# An antibody Fv at the histidine loops of a Rieske domain

A histidine following a cysteine and a proline was the landmark of this site, which consisted mostly of loops. The target was a Rieske domain-containing protein from Bacteroidota, and the binder an antibody Fv. All structures and outcomes here were computed predictions, not measurements.

Target: MGSKKYAWHKVAVGAAELQWTPGEIAEVEVDGKKICVARWQDQWFGFAHSCPHAGAPMTDAYVSGGCQVVCPVHHLKFNLKNGGRDVNGEGYTLRTYPVEVREDGIYVGMEEAGKGFFSKWF

Starting design: VH: QVQLVQSGGEVKKPGASVKVSCKASGYTFDYYMLSWVRQAPGQGLEWMGWINPEHGITNYEQKFQGRVTMTTDTSTGTAYMELRSLTSDDTAVYYCARTNLFKVDKGYSYGLAVWGQGTTVTVSS VL: DIQLTQSPDSLAVSLGERATINCKSSQSFSNSYDSSRYLAWYQQKPGQPPKLLIYWASRRASGVPDRFSGSGSGTDFTLTISSLQAEDVAVYYCQQGNIKPGTFGGGTKVDIK

Modelled complex:
Amino acid sequence: MGSKKYAWHKVAVGAAELQWTPGEIAEVEVDGKKICVARWQDQWFGFAHSCPHAGAPMTDAYVSGGCQVVCPVHHLKFNLKNGGRDVNGEGYTLRTYPVEVREDGIYVGMEEAGKGFFSKWF
Amino acid sequence: QVQLVQSGGEVKKPGASVKVSCKASGYTFDYYMLSWVRQAPGQGLEWMGWINPEHGITNYEQKFQGRVTMTTDTSTGTAYMELRSLTSDDTAVYYCARTNLFKVDKGYSYGLAVWGQGTTVTVSS
Amino acid sequence: DIQLTQSPDSLAVSLGERATINCKSSQSFSNSYDSSRYLAWYQQKPGQPPKLLIYWASRRASGVPDRFSGSGSGTDFTLTISSLQAEDVAVYYCQQGNIKPGTFGGGTKVDIK
């Protein structure tokens, strides 16, 4: 965990509450924003709802080997361990969000740099 | 109702810049690619580029690279297209258009199903 | 870059007759899946924005009358208006949408003969 600060939001009590797609992706909501979550080898990852390439809904993506999520439209692959960089070298990055599993539930972190104290009150 | 409403027409001199706005309503702005398409008088449609509002990532056609900047303000659901160093060849109607994704048997197809009303930009000395 | 060539540039068709518009891509969609059907058709009437008619080469958009049909795959695509009506006088454009949406065909003007 670097020097970045996060506002942490509880999105579920546990994995069983989530609606998992056949591609092993679930959608959660944080302050009205849809965020996708996935699991790989007991690690949890959050990522943007839309594919950066053509805007495909990433709830229709699927998790593949090497901790990647694959967009259903043009099959671009995004590595969730390196911040969502595409593995095809086309220069796209899928925005990722940290996920923590705590004793009382599953939390998604929202980076505060673009969502400061002022934005929470409007 | 899904709607894109554009700013009003503009008259510009060669060498100036223009910034056209496109206000979205009736859908979640962040989740859909937004294209800009222009049409010179009596001519066909010309795709200029698009932006992913959630990511802020743009892709411009090569002829506009370096002259165009596409941005969004996700808090207001508004997209902007700025075209710099105008010439008379830039006289056109400028449209914003939202990409719709349609589920098909084995994947997705897309089309520009929601269009703004267009903004006429006239470049004259 | 992919080039879309529409033909003819214009046509005049008698009311109630068939209009046929062709769109040829310079390159088949050769990406990882068979994307040969990633083609859309648009109708544009004077003073109006374009209207989506067909996606996926052959699927009609919502509210589009069934006299409009699309067909084709690979590099060759066709829009057919089976029985031309007065309100169908417009310019028709194809658009190829694969890696990025982008290229429009040059347009085909349809008039009543």

Numbering runs sequentially along each chain, not by an antibody scheme. Binder residues are marked heavy-chain or light-chain, and all others belong to the target. Each variant was built on and compared with the current lead, initially the starting design.

## 1. Heavy-chain M33→S and I57→T

A first look at heavy-chain M33→S with I57→T predicted weaker binding. In the lead, heavy-chain M33 (CDR-H1) lay against A54 and G55, and heavy-chain I57 (CDR-H2) against Y92. The variant had no reliable pose. Shrinking both side chains may have removed too much packing, and the starting design remained the lead.

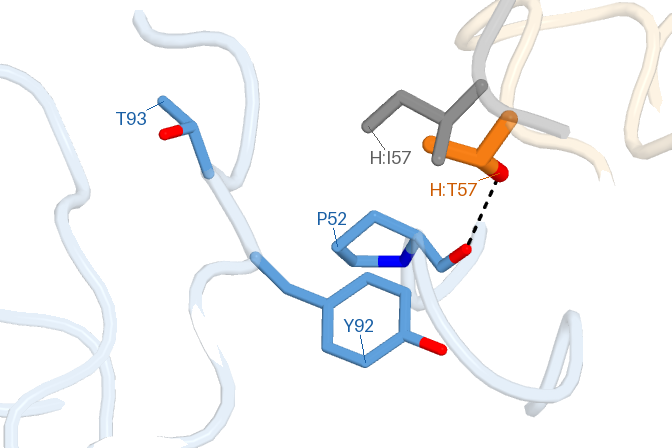
Heavy-chain I57→T near P52, Y92 and T93, with the old side chain gray, the new one orange and target residues blue. The close-ups each come from a single predicted structure, whose polar contacts are dashed; the text goes by what most predictions agree on, which may be fewer bonds.

## 2. Heavy-chain M33→N and light-chain Y38→E

With heavy-chain M33→N and light-chain Y38→E, recognition was predicted to improve. The asparagine kept methionine's contact with A54 and added a hydrogen bond to the H53 backbone, suggesting that an amide suited this exposed main chain. Light-chain Y38 had only grazed V73 and H74, and the glutamate made no lasting contact.

Elsewhere, heavy-chain N52, N59 and Y110 gained contacts with P52, Y92 and H74, respectively, while heavy-chain H55 lost its bond to the S50 backbone. Both substitutions were carried forward.

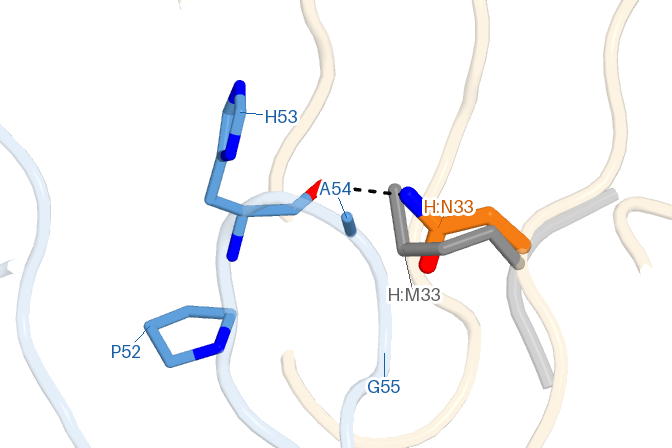
Heavy-chain M33→N beside P52, H53, A54 and G55.

## 3. Heavy-chain Y31→R, N52→S and L101→W

For heavy-chain Y31→R, N52→S and L101→W, the computed verdict was strongly detrimental. Heavy-chain Y31 had hydrogen-bonded to the K34 backbone and rested against K34 and H49. Heavy-chain N52 had bonded to S50 and the C51 backbone, and heavy-chain L101 had touched A56. No dependable pose remained. Charge repulsion near K34, a shortened polar side chain or tryptophan's bulk could each have contributed, and none was kept.

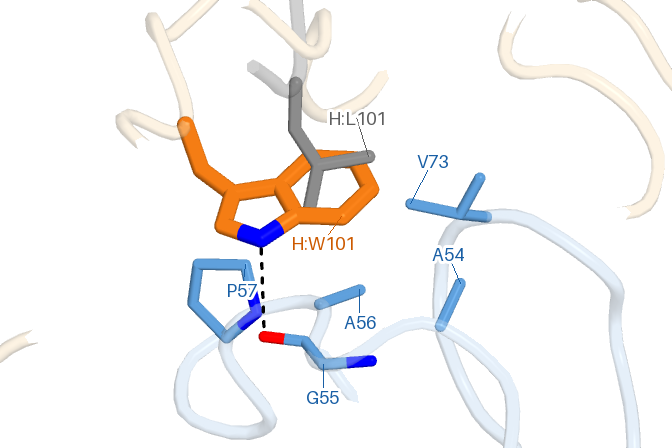
Heavy-chain L101→W near A54, G55, A56, P57 and V73.

## 4. Heavy-chain Y31→G, K106→Q and Y108→L

Looking at heavy-chain Y31→G, K106→Q and Y108→L, the binding prediction was very unfavorable. Heavy-chain K106 had merely brushed P72, but heavy-chain Y108 (CDR-H3) had covered P57, D60, P72 and V73 and hydrogen-bonded to D60. The variant could not be placed with confidence, plausibly because two interface tyrosines were lost together. The lead stood.

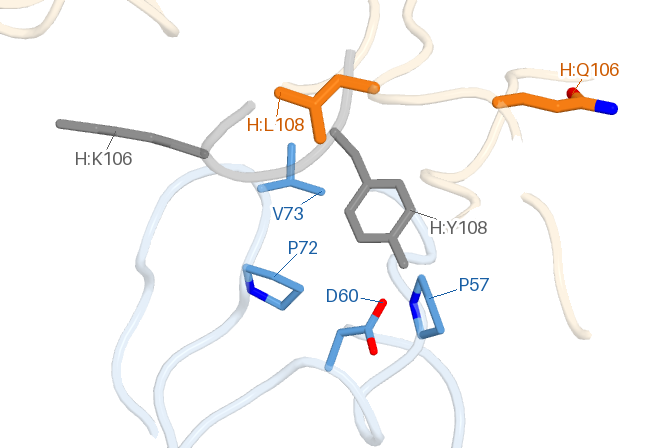
Heavy-chain Y108→L and K106→Q, laid onto the earlier design's pose, near P57, D60, P72 and V73.

## 5. Heavy-chain I57→T, light-chain N31→D and K100→D

A first look at heavy-chain I57→T with light-chain N31→D and K100→D predicted stronger binding. The threonine traded isoleucine's packing on Y92 for a hydrogen bond to the P52 backbone. Neither light-chain position had a steady contact before or after. Heavy-chain N33 gained a bond to the G55 backbone and heavy-chain L101 met A54 and V73, while heavy-chain E54 lost its bond to the H49 backbone.

All three substitutions entered the lead. The same threonine had appeared in variant 1, so its value may have depended on the accompanying changes.

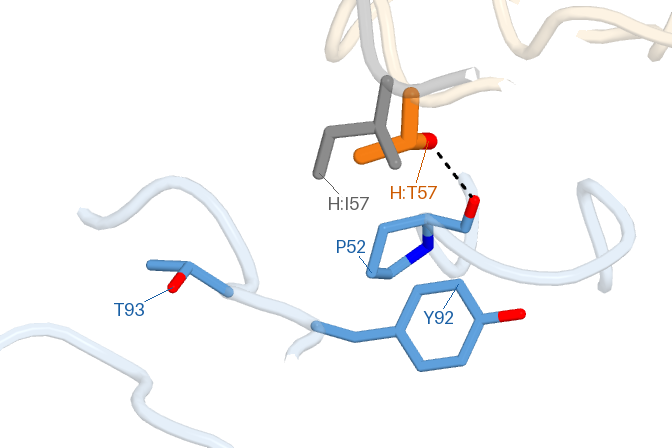
Heavy-chain I57→T beside P52, Y92 and T93.

## 6. Heavy-chain N100→D

With heavy-chain N100→D alone, recognition was expected to improve. Neither side chain at this CDR-H3 position held a contact with the target, so the contacts did not explain the gain. The aspartate was retained.

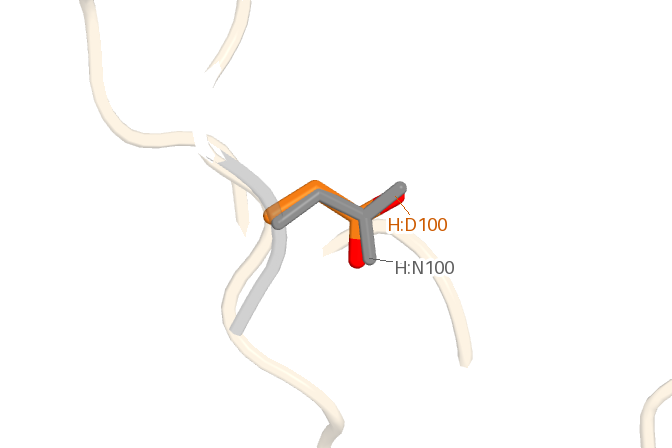
Heavy-chain N100→D, with no target residue close enough to be drawn.

## 7. Heavy-chain T99→M, light-chain S35→Q and G97→D

The variant with heavy-chain T99→M and light-chain S35→Q and G97→D was modelled as markedly detrimental. None of the original residues had steadily touched the target, yet no credible pose emerged. Larger side chains at the bases of CDR-H3 and CDR-L3 may have disturbed those loops, although the contacts gave no explanation. The lead was unchanged.

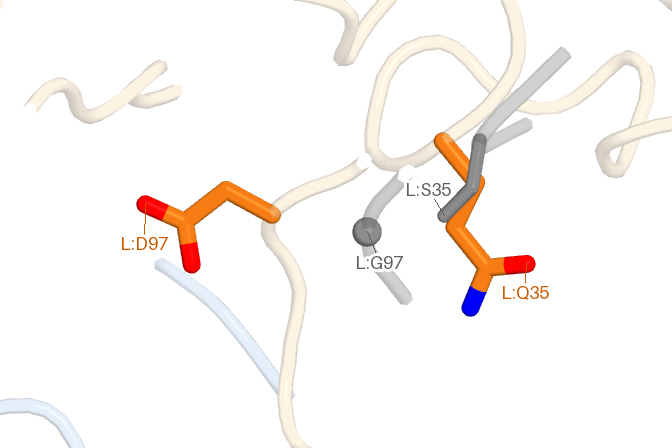
Light-chain S35→Q and G97→D, with no target residue within drawing range.

## 8. Heavy-chain Y110→S and light-chain I99→A

For heavy-chain Y110→S with light-chain I99→A, the binding prediction was highly unfavorable. The tyrosine had packed against A54 and hydrogen-bonded to H74, whereas serine held no contact. The isoleucine had leaned on H74 and bonded through its backbone to H53, whereas alanine only skimmed the loops.

Heavy-chain N33 and W50 also lost their packing on A54. New contacts, from heavy-chain Y108 to P57 and light-chain D100 to H53, evidently did not compensate for the missing bulk. The pair was discarded.

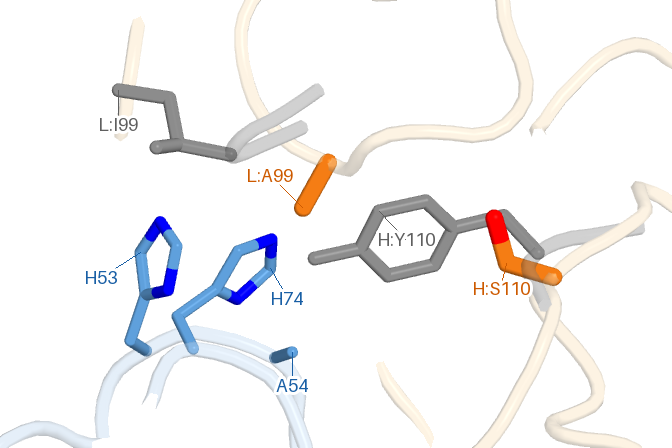
Light-chain I99→A and heavy-chain Y110→S near H53, A54 and H74, with the old binder laid onto the new pose.

## 9. Heavy-chain Y31→W

A first look at heavy-chain Y31→W predicted much weaker binding. The tyrosine had engaged K34 and H49, but this single change left no trustworthy pose. Since the arginine and glycine variants had fared similarly, the site probably favored tyrosine's particular ring size and hydroxyl. Tyrosine stayed.

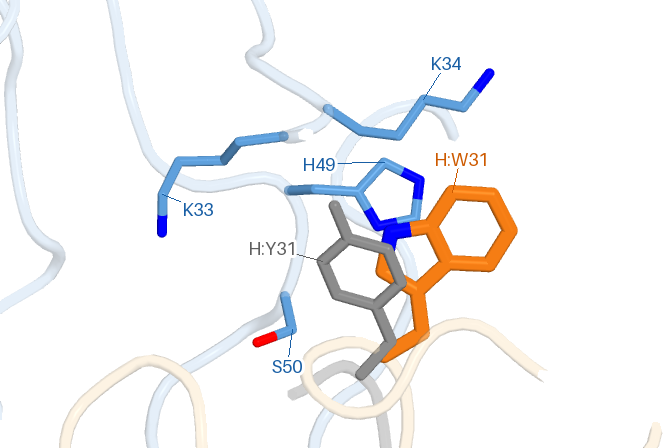
Heavy-chain Y31→W beside K33, K34, H49 and S50.

## 10. Light-chain G102→I

With light-chain G102→I, recognition was predicted to deteriorate. Neither residue made a steady target contact, but light-chain I99 lost its backbone bond to H53, while light-chain D100 gained a bond to that histidine. Heavy-chain N33 lost its bond to G55 and heavy-chain L101 left A54, although heavy-chain Y108 gained P57. A branched side chain may have reshaped CDR-L3, and the glycine was kept.

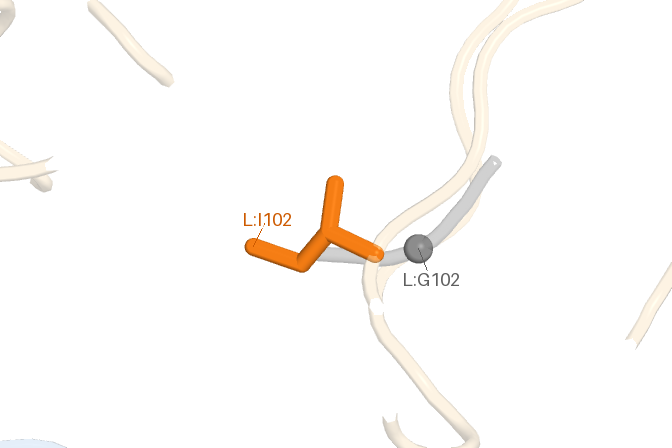
Light-chain G102→I, with no target residue near enough to appear.

## 11. Heavy-chain Y108→F and Y110→F

For heavy-chain Y108→F with Y110→F, the computed verdict was sharply detrimental. Heavy-chain F108 still packed against D60, P72 and V73 and added P57, but could not hydrogen-bond to D60. Heavy-chain F110 lost the bond to H74 and only grazed A54, V73 and H74. Because only the hydroxyls were removed, at least one of them appeared to matter greatly. Both tyrosines remained.

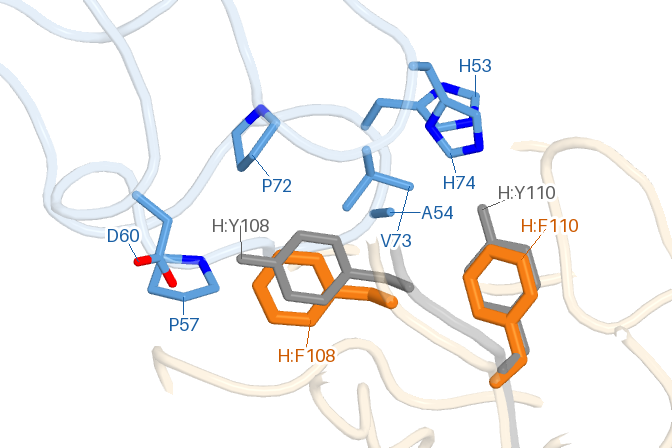
Heavy-chain Y108→F and Y110→F among H53, A54, P57, D60, P72, V73 and H74.

## 12. Heavy-chain G107→K, light-chain Y33→T and S35→Q

Looking at heavy-chain G107→K with light-chain Y33→T and S35→Q, the binding prediction was favorable. In CDR-L1, threonine gave up the tyrosine's packing on H74 and H75, while glutamine came lightly against V73 and H74, where serine had held no contact. Heavy-chain position 107 had no steady contact in either form. These changes did not account for the gain, but all three joined the lead.

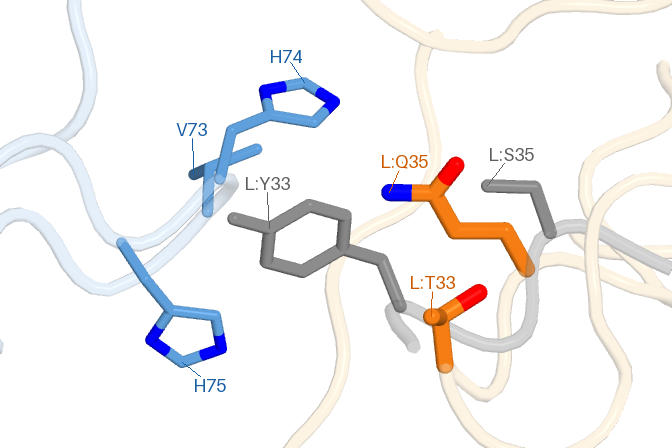
Light-chain Y33→T and S35→Q near V73, H74 and H75.

## 13. Heavy-chain E54→M and K103→A

A first look at heavy-chain E54→M with K103→A predicted far weaker binding. The glutamate had formed a salt bridge with K33, touched A48, and hydrogen-bonded to S50 and, through its backbone, to R95. The lysine had paired with D60. No convincing pose survived, probably because neutral side chains could supply neither salt bridge. The lead was retained.

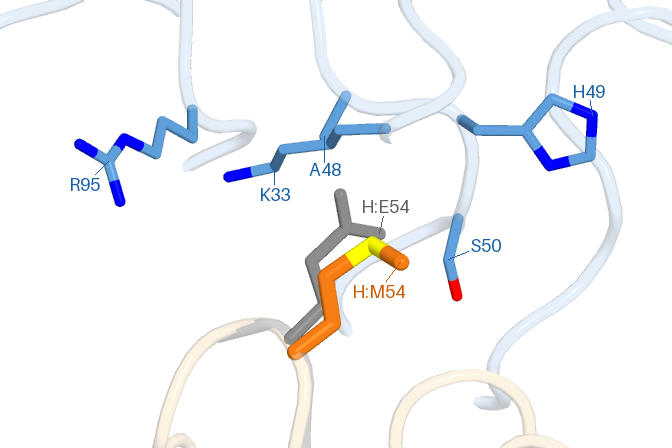
Heavy-chain E54→M beside K33, A48, H49, S50 and R95.

## 14. Heavy-chain N33→L, light-chain D34→E and R59→N

With heavy-chain N33→L and light-chain D34→E and R59→N, recognition was expected to deteriorate severely. Leucine packed against A54 and G55, as methionine once had, but could not make asparagine's bonds to the H53 and G55 backbone. The light-chain positions made no steady contacts either way.

Heavy-chain N52 and L101 lost packing on P52 and A54, respectively, while heavy-chain H55 exchanged a bond to R95 for one to S50. The missing amide was the likeliest cause, though it was not isolated, and the variant was set aside.

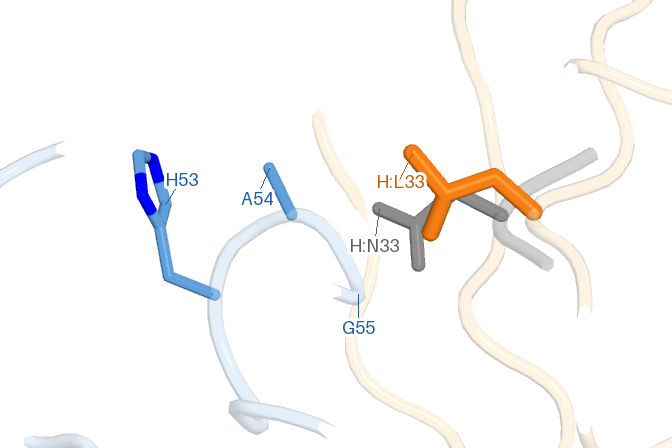
Heavy-chain N33→L beside H53, A54 and G55.

## The final design and the target's preferences

Variant 12 was the best overall, with a confidently modelled interface and far better predicted binding than the start. It carried heavy-chain M33→N, I57→T, N100→D and G107→K, with light-chain N31→D, Y33→T, S35→Q, Y38→E and K100→D.

Final design: VH: QVQLVQSGGEVKKPGASVKVSCKASGYTFDYYNLSWVRQAPGQGLEWMGWINPEHGTTNYEQKFQGRVTMTTDTSTGTAYMELRSLTSDDTAVYYCARTDLFKVDKKYSYGLAVWGQGTTVTVSS VL: DIQLTQSPDSLAVSLGERATINCKSSQSFSDSTDQSRELAWYQQKPGQPPKLLIYWASRRASGVPDRFSGSGSGTDFTLTISSLQAEDVAVYYCQQGNIDPGTFGGGTKVDIK

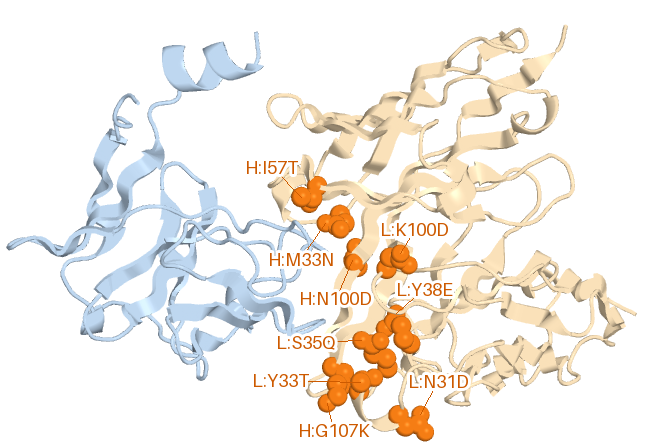
The whole final complex, with the target pale blue, the binder pale orange and side chains that differ from the start as orange spheres.

The predictions favored polar partners for the target backbone from S50 to G55, supplied by heavy-chain N33, N52, E54 and T57. They favored tyrosines at heavy-chain 31 against K34 and H49, at 108 against D60, P72 and V73, and at 110 against A54 and H74. Complementary charges flanked the site, with heavy-chain E54 facing K33 and heavy-chain K103 facing D60. Heavy-chain W50, H55 and L101 and light-chain I99 provided packing around the H53 loop.

The predictions disfavored replacing those tyrosines, even with other aromatics, neutralizing both salt bridges, or placing a nonpolar side chain at heavy-chain 33. They also argued against added bulk at light-chain G102 and near the bases of the third CDR loops. Most of these preferences were inferred from grouped substitutions, and only those for heavy-chain Y31 and D100 and light-chain G102 rested on single changes.